# Fitting an antibody Fv to a Microbacterium DUF2283 protein

The surface covered by this antibody Fv was a stretch of beta strands and adjoining loops on a DUF2283 domain-containing protein from Microbacterium. The strands carried a mixture of hydrophobic, polar and charged side chains, several of them acidic, while the loops added arginines and accessible backbone.

Target sequence: MGDLTYDPEVDAAYATIGRPIRPGEAARQVSVALPEGISGELLLDFDRDGHLLGVEILGASGLLRPEDVRGQ

Starting Fv: VH: QVQLVQSGAEVKKPGASVKVSCKASGYTFGLHKINWVRQAPGQGLEWMGDIRIFINFIQYDKKFQGRVTMTRDTSISTAYMELSRLRSDDTAVYYCARNNPENPTVLGLDVWGQGTTVTVSS VL: DIQMTQSPSFLSASVGDRVTITCRASQGINNELAWYQQKPEKAPKRLIYAASNLDSGVPSRFSGSGSGTEFTLTISSLQPEDFATYYCQQNLELPLTFGQGTKLEIK

Structure prediction before any mutation:
């Protein structure tokens, strides 16, 4: 995954869709409800036209496979 | 106790720059966004921009295009806002405020700094 | 940009009165609205988030309602310490925008 950034001090990650996000593009953000028994938080960034630009992942070590986090 | 503590009041002349600091304590600085909001005397609140600390991702209101710079220094848990080419109508109280990512409304501003008065006069 | 319009701009009321402040968004914002109280020479303090959720430590006489484009803040029994200016703010999209404010004066 070339566009996944992980910060182990806050256990948070950010994944971009296709390309880097330019200033001003991420106009809307929403938190997504997770299924029962799954801990963490997903925040979706959209542009004004409703295109998904990226995903902010809180509690990332519990949401991502260890190999995907450790490979960062 | 969660706190945002800002630098002291500034008096500037038109054409100058001002840099306001916002030091965070009592929470994990890298986890939250820091927003900058200003309030001219007797006026309402105006959002200027935010910075997403851990990825250093910055959004500005386009009305400040080319004049505002937002930065952070994670080693001292401090965010900065610099406004350049000051005009008299930039006279305002400047606030920093954080988003709480665990709040369903992630763009809500749950903790505010005390404000920094910037006066621009000739 | 999403415009937020508050009504009224000024309100004078007596202790014990029920007070209602309205906020209208120029487009639908679901429940993405917060209410703030600001006393003179102080930073704003958030009272309500997600249109209707009371922040911790906020007196229960405060309540919020609405969705879509029209929202209300209600103070069920006005107290002397409620003298302040009140702002709504949409959280749906950047730039974040505030209502122009409602200044509440106690008779």
């Amino acid at each position: 995954m070339g566009d996944l950034t992980y910060d182990p001090e806050v256990d948070a990650a950010y994944a971009t869709i296709g390309r880097p996000i330019r200033p001003g593009e991420a106009a809307r953000q929403v938190s997504v409800a997770l299924p029962e028994g799954i801990s963490g938080e997903l925040l979706l960034d959209f542009d004004r036209d409703g295109h998904l630009l990226g995903v902010e992942i809180l509690g990332a070590s519990g949401l991502l496979r260890p190999e995907d986090v450790r490979g960062q | 106790q969660v706190q945002l503590v800002q630098s002291g009041a500034e008096v500037k002349k038109p054409g100058a720059s001002v840099k306001v600091s916002c030091k965070a304590s009592g929470y994990t600085f890298g986890l939250h966004k820091i927003n900058w909001v200003r309030q001219a005397p007797g006026q309402g609140l105006e959002w200027m921009g935010d910075i997403r600390i851990f990825i250093n991702f910055i959004q500005y209101d386009k009305k400040f295009q080319g004049r505002v710079t937002m930065t952070r220094d994670t080693s001292i848990s401090t965010a900065y806002m610099e406004l350049s080419r000051l005009r008299s109508d930039d006279t305002a109280v400047y606030y920093c405020a954080r988003n709480n990512p665990e709040n369903p409304t992630v763009l809500g501003l749950d903790v505010w700094g005390q404000g920094t008065t910037v006066t621009v006069s000739s | 940009d999403i415009q937020m319009t508050q009504s009224p701009s000024f309100l004078s009321a007596s202790v014990g009165d029920r007070v209602t402040i309205t906020c209208r968004a120029s487009q639908g914002i679901n429940n993405e609205l917060a209410w703030y109280q600001q006393k003179p020479e102080k930073a704003p303090k958030r009272l309500i988030y997600a249109a209707s959720n009371l922040d911790s430590g906020v007196p229960s006489r405060f309540s919020g309602s609405g969705s879509g484009t029209e929202f209300t803040l209600t103070i069920s029994s006005l107290q002397p310490e409620d003298f302040a200016t009140y702002y709504c703010q949409q959280n749906l999209e950047l730039p974040l925008t505030f209502g122009q404010g409602t200044k509440l004066e106690i008779k």

All structures here were modeled, and every binding outcome was a prediction drawn from them rather than a measurement. Binder residues are labeled HC (heavy chain) or LC (light chain) and numbered sequentially along each chain, not by an antibody scheme. Residues without a chain label belong to the target. Each mutant was compared with its parent, the best design up to that point.

1. LC L94R, in CDR-L3, came out level with the parent in the prediction and was not kept. The leucine had rested against A27 and used its backbone to hydrogen bond with R48 and the backbone of A27. Arginine reproduced all of this, probably because backbone bonds depend little on the side chain. Elsewhere, HC T28 lost contact with V10.

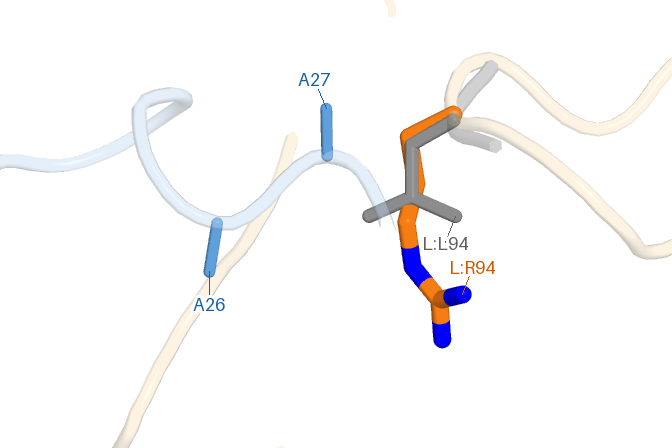
LC L94R beside target A26 and A27, with the old side chain in gray, the new one in orange and target residues in blue. Dashes in these pictures mark polar contacts in a single prediction; the text counts only contacts that most of the models share.

2. HC P101A, in CDR-H3, made no real difference in silico, so the proline stayed. It had only grazed E41, and alanine made no steady contact with the target. HC F57 picked up a contact with R22, but the proline ring seemed to matter little in this parent.

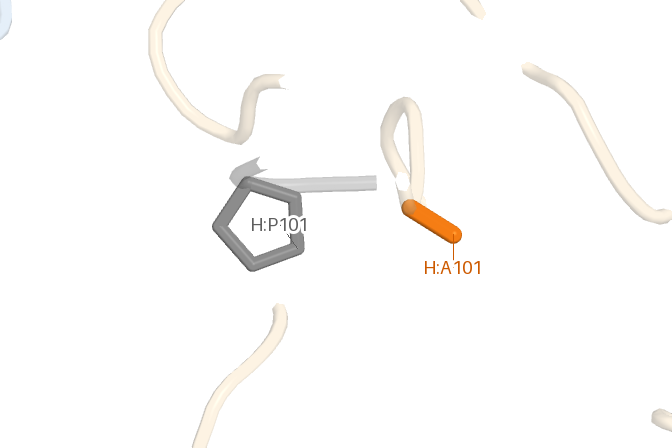
HC P101A, with the old binder laid onto the new pose and no target residue near enough to draw.

3. With LC L92K, in CDR-L3, the Fv was less likely to bind, by the model. A leucine that brushed A27 and R28 became a positive charge close to the positive R28, making repulsion a likely cause. LC E93 also stopped packing against R28, and LC L94 against A27. New contacts from HC F57 to R22 and HC P104 to V30 did not compensate.

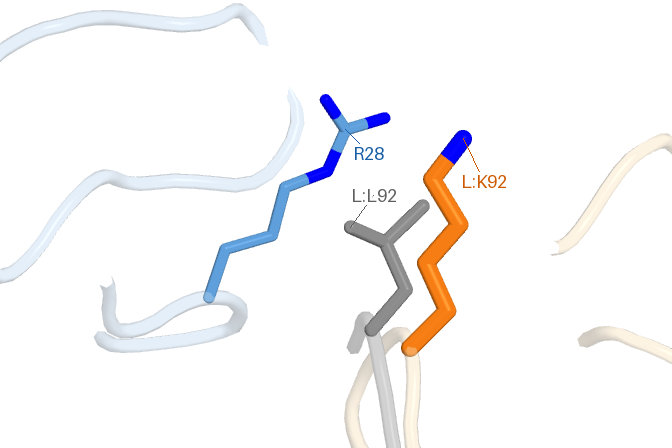
LC L92K next to target R28.

4. HC T28M, in CDR-H1, tied with the parent by the score and was set aside. Threonine and methionine both lay against V10, so the longer, more hydrophobic side chain apparently found nothing extra on this loop.

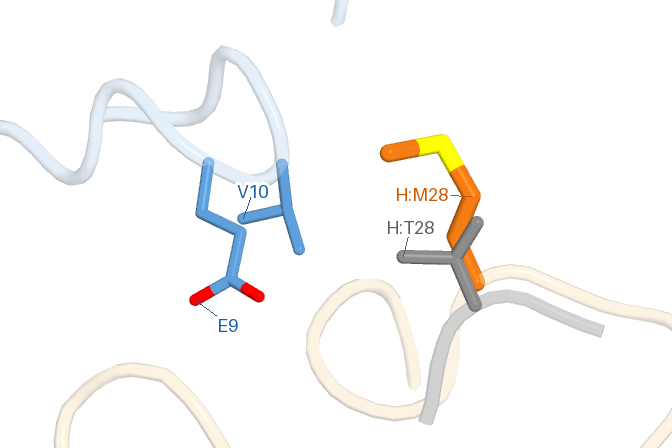
HC T28M with target E9 and V10.

5. HC F57M, in CDR-H2, outperformed the starting design in silico and became the parent. Phenylalanine had leaned on I21 and A26, whereas methionine kept I21 and exchanged A26 for Y14. Its flexible chain may have fitted between strand and loop better than a rigid ring. Nearby, HC Q59 gained a hydrogen bond to the E25 backbone, and the framework residue HC Y60 settled against P23.

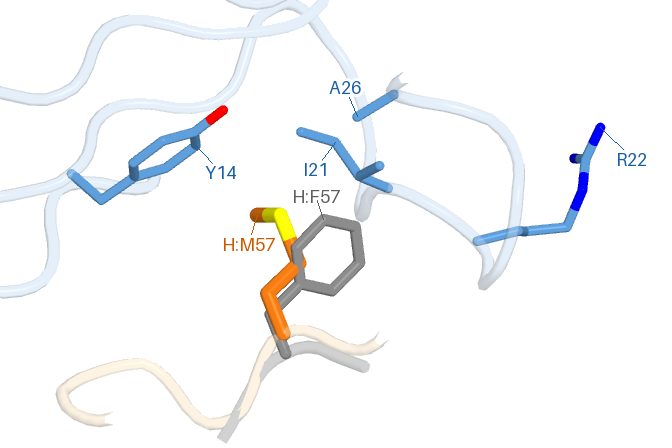
HC F57M among target Y14, I21, R22 and A26.

6. Next door, HC I58P came out behind in the prediction. Isoleucine had only skimmed P23 and G24, and proline skimmed P23 alone. The clearer losses were among the neighbors: HC M57 left Y14, HC Q59 lost its bond to E25, and HC Y60 left P23. Proline restricts the backbone and may have distorted this stretch of CDR-H2.

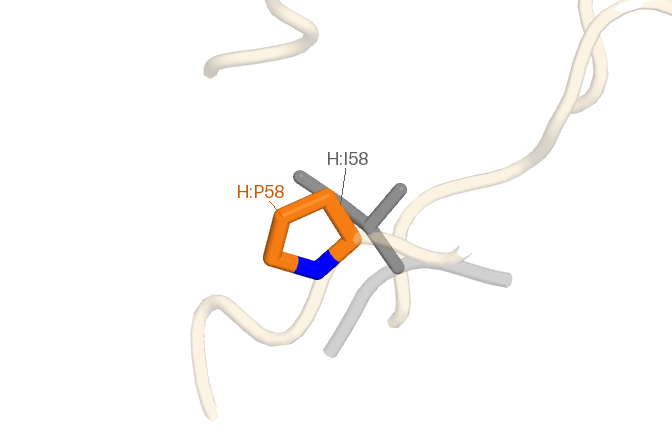
HC I58P, with no target residue close enough to be shown.

7. HC R52W, also in CDR-H2, was inferior by the score. Arginine had formed salt bridges with D45 and E56, an acidic pair on the strands. Tryptophan lay against E56 but had no charge to offer either residue, suggesting that bulk could not replace the ion pairs. Contacts from HC F54 to V10 and HC M57 to Y14 also disappeared.

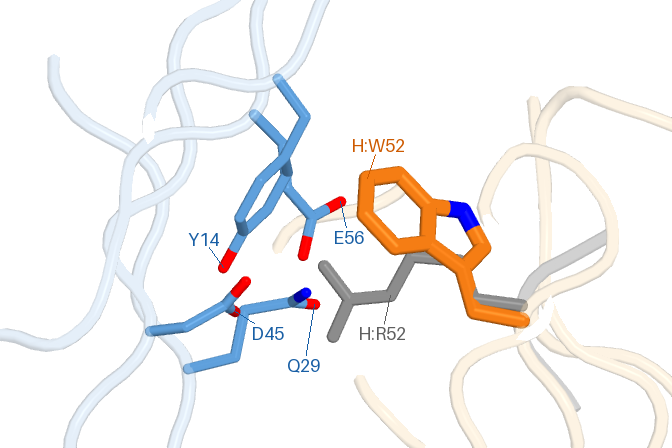
HC R52W with target Y14, Q29, D45 and E56.

8. HC R52S put a small polar residue at the same position and underperformed in silico. Serine held no lasting contact with the target, and HC M57 again lost Y14. Since both a large and a small neutral replacement fell short, the salt bridges were probably what made arginine valuable. It stayed in place.

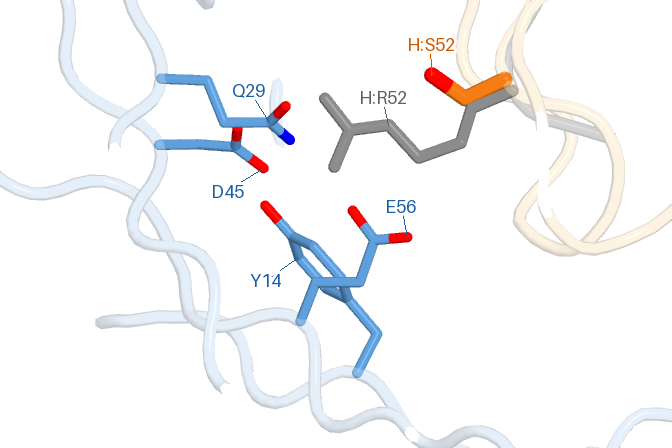
HC R52S with target Y14, Q29, D45 and E56.

9. HC Q59L, in CDR-H2, left the Fv far less likely to bind, by the model. Glutamine had nestled against G24 and A26 and hydrogen bonded to the backbone of G24, E25 and A26. A leucine side chain cannot make such bonds, which plausibly explained the large drop. The mutant could not be placed reliably on the target, however, so its own contacts remained unknown.

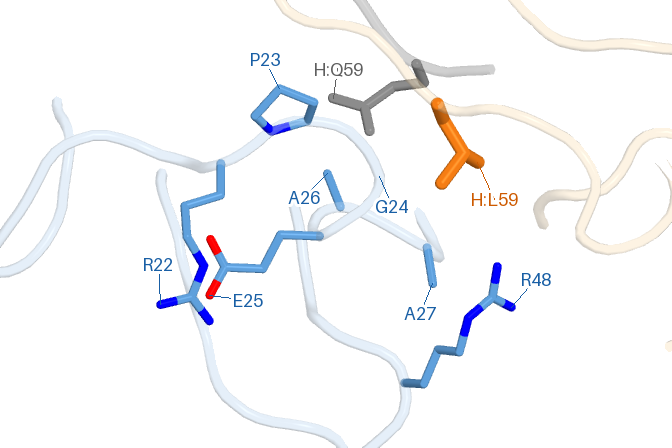
HC Q59L beside target residues R22 through A27 and R48.

10. HC F54Y added a hydroxyl to a CDR-H2 ring and came out ahead in the prediction. Phenylalanine had touched D7, V10, A12, A13, Y14 and E56. Tyrosine gave up the packing with A13 and Y14, kept the rest, and formed hydrogen bonds to E56 and the A13 backbone. Satisfying these polar groups probably accounted for the gain. Elsewhere, HC E102 came against E41, HC Y60 left P23, and LC E93 stopped packing against R48. The tyrosine was carried forward alongside HC M57.

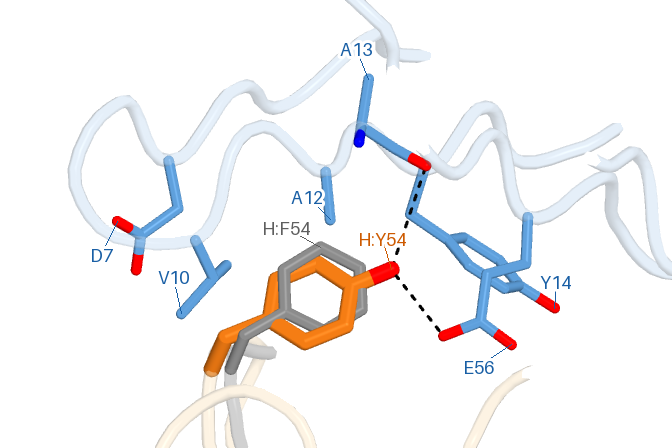
HC F54Y among target D7, V10, A12, A13, Y14 and E56.

11. HC E102S, in CDR-H3, performed about the same as the parent in silico and was not adopted. Glutamate had pressed against the similarly charged E41, which serine hardly reached. Any relief from repulsion may have been offset by the lost packing.

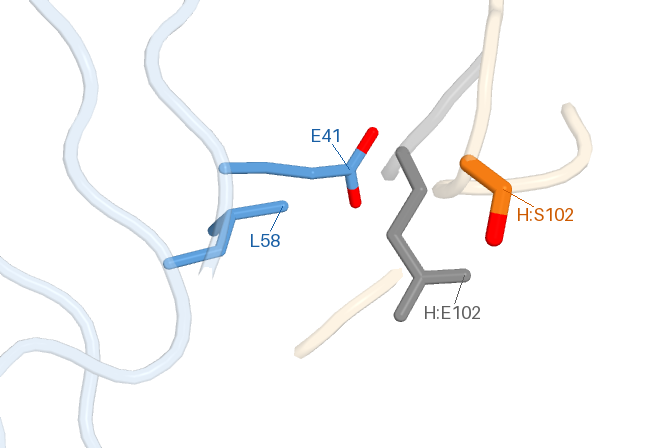
HC E102S near target E41 and L58.

12. LC L94R, now made in a parent carrying HC Y54 and HC M57, was superior by the score and was kept. Arginine preserved the leucine's contacts with A27 and R48 and added a hydrogen bond to the A26 backbone, absent in the first mutant. HC Y60 returned to P23. CDR-H3 contacts shifted too: HC V106 gained Q29 and L43, while HC E102 lost E41, HC P104 lost L43 and HC T105 lost Q29. The value of this substitution seemed to depend on its background, perhaps because the HC changes had brought A26 within reach.

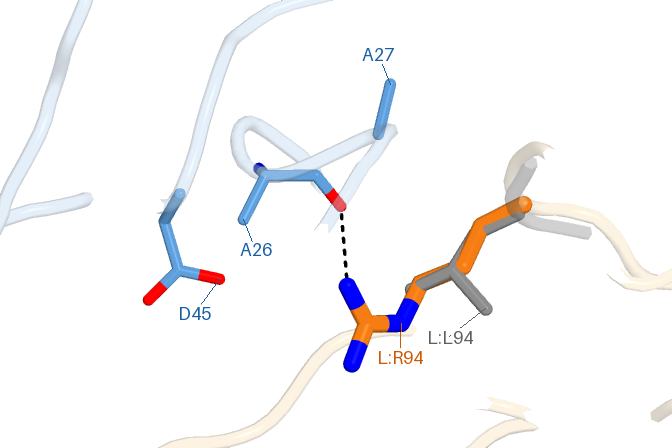
LC L94R with target A26, A27 and D45.

13. LC R94K retained the positive charge at that position and came out behind in the prediction. Lysine kept the contacts with A27 and R48 but lost the bond to A26, and HC Y60 slipped off P23. Charge alone thus seemed insufficient, pointing to the hydrogen bonding of arginine's broad guanidinium group.

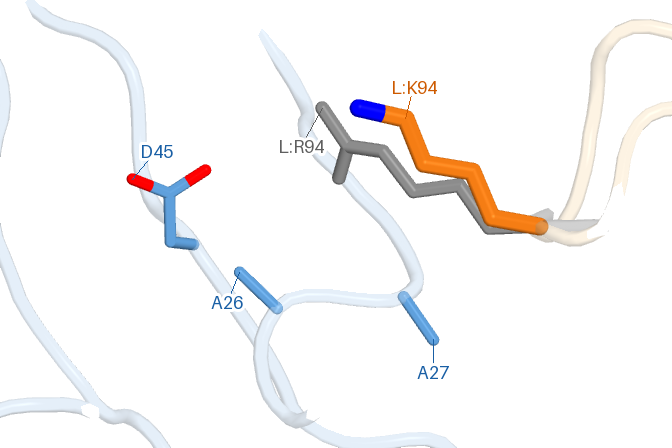
LC R94K with target A26, A27 and D45.

14. HC Y54R underperformed the parent by a wide margin in silico. Arginine lay against D7, V10, A12 and A13 and still bonded to the A13 backbone. Despite its complementary charge, it lost both the packing and the hydrogen bond with E56. HC M57 also left Y14 and HC V106 left Q29 and L43, although HC I58 gained a backbone bond with G24. The site appeared to prefer an aromatic ring that reached E56, as both phenylalanine and tyrosine had.

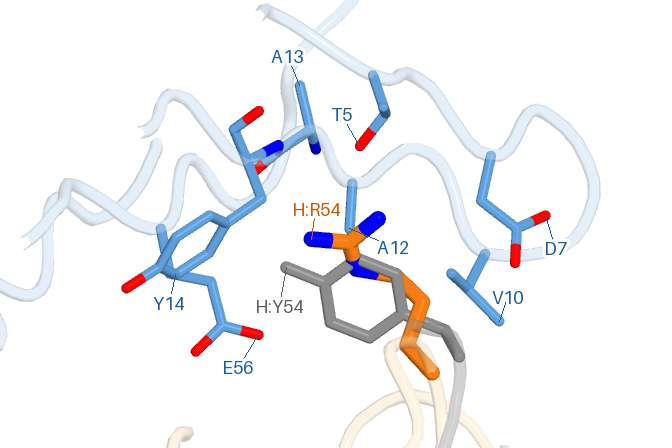
HC Y54R among target T5, D7, V10, A12, A13, Y14 and E56.

15. HC G30E, in CDR-H1, was inferior by the score and was dropped. Glycine had made only glancing contact with V10. Glutamate packed against it but brought a negative charge close to E9, and that repulsion probably outweighed the added contact.

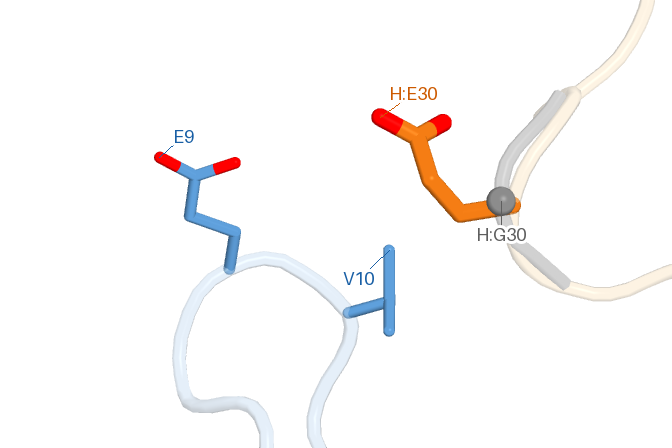
HC G30E beside target E9 and V10.

The best design overall was mutant 12, which combined HC F54Y, HC F57M and LC L94R. It came out far ahead of the starting Fv in the prediction, with moderate confidence in its modeled interface.

Final Fv: VH: QVQLVQSGAEVKKPGASVKVSCKASGYTFGLHKINWVRQAPGQGLEWMGDIRIYINMIQYDKKFQGRVTMTRDTSISTAYMELSRLRSDDTAVYYCARNNPENPTVLGLDVWGQGTTVTVSS VL: DIQMTQSPSFLSASVGDRVTITCRASQGINNELAWYQQKPEKAPKRLIYAASNLDSGVPSRFSGSGSGTEFTLTISSLQPEDFATYYCQQNLERPLTFGQGTKLEIK

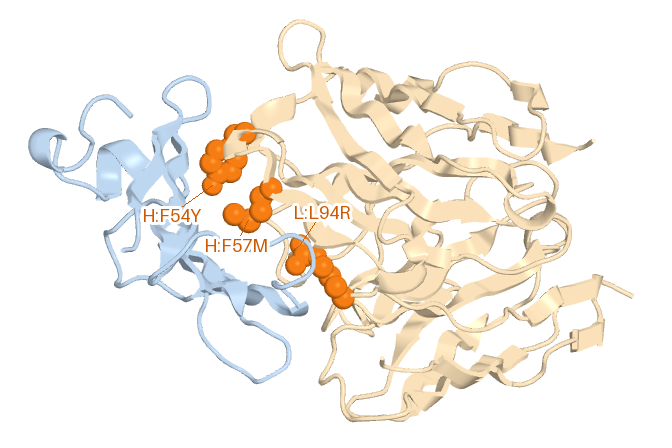
The whole final complex, with the target in pale blue, the binder in pale orange and the side chains that differ from the start as orange spheres.

Against this target, the predictions favored an interface built around CDR-H2. They called for arginine at HC 52 to pair with D45 and E56, and tyrosine at HC 54 to combine ring packing with bonds to A13 and E56. They also favored flexible, hydrophobic methionine at HC 57 against Y14 and I21, and glutamine at HC 59 to hydrogen bond with the loop backbone from G24 to A26. In CDR-L3, arginine was preferred at LC 94 once the two HC substitutions were present. Other modeled contacts were never tested by substitution, including HC K33 with Q29, HC I55 with Y14, HC V106 with Q29 and L43, and the salt bridges from LC E93 to R28 and R48.

The predictions were indifferent to the substitutions tried at HC 28, HC 101 and HC 102. They disfavored a positive charge beside R28, a negative charge beside E9, proline at HC 58, a neutral residue at HC 52 and lysine in place of arginine at LC 94. The heaviest predicted penalties came from replacing the amide at HC 59 with leucine and the aromatic ring at HC 54 with arginine.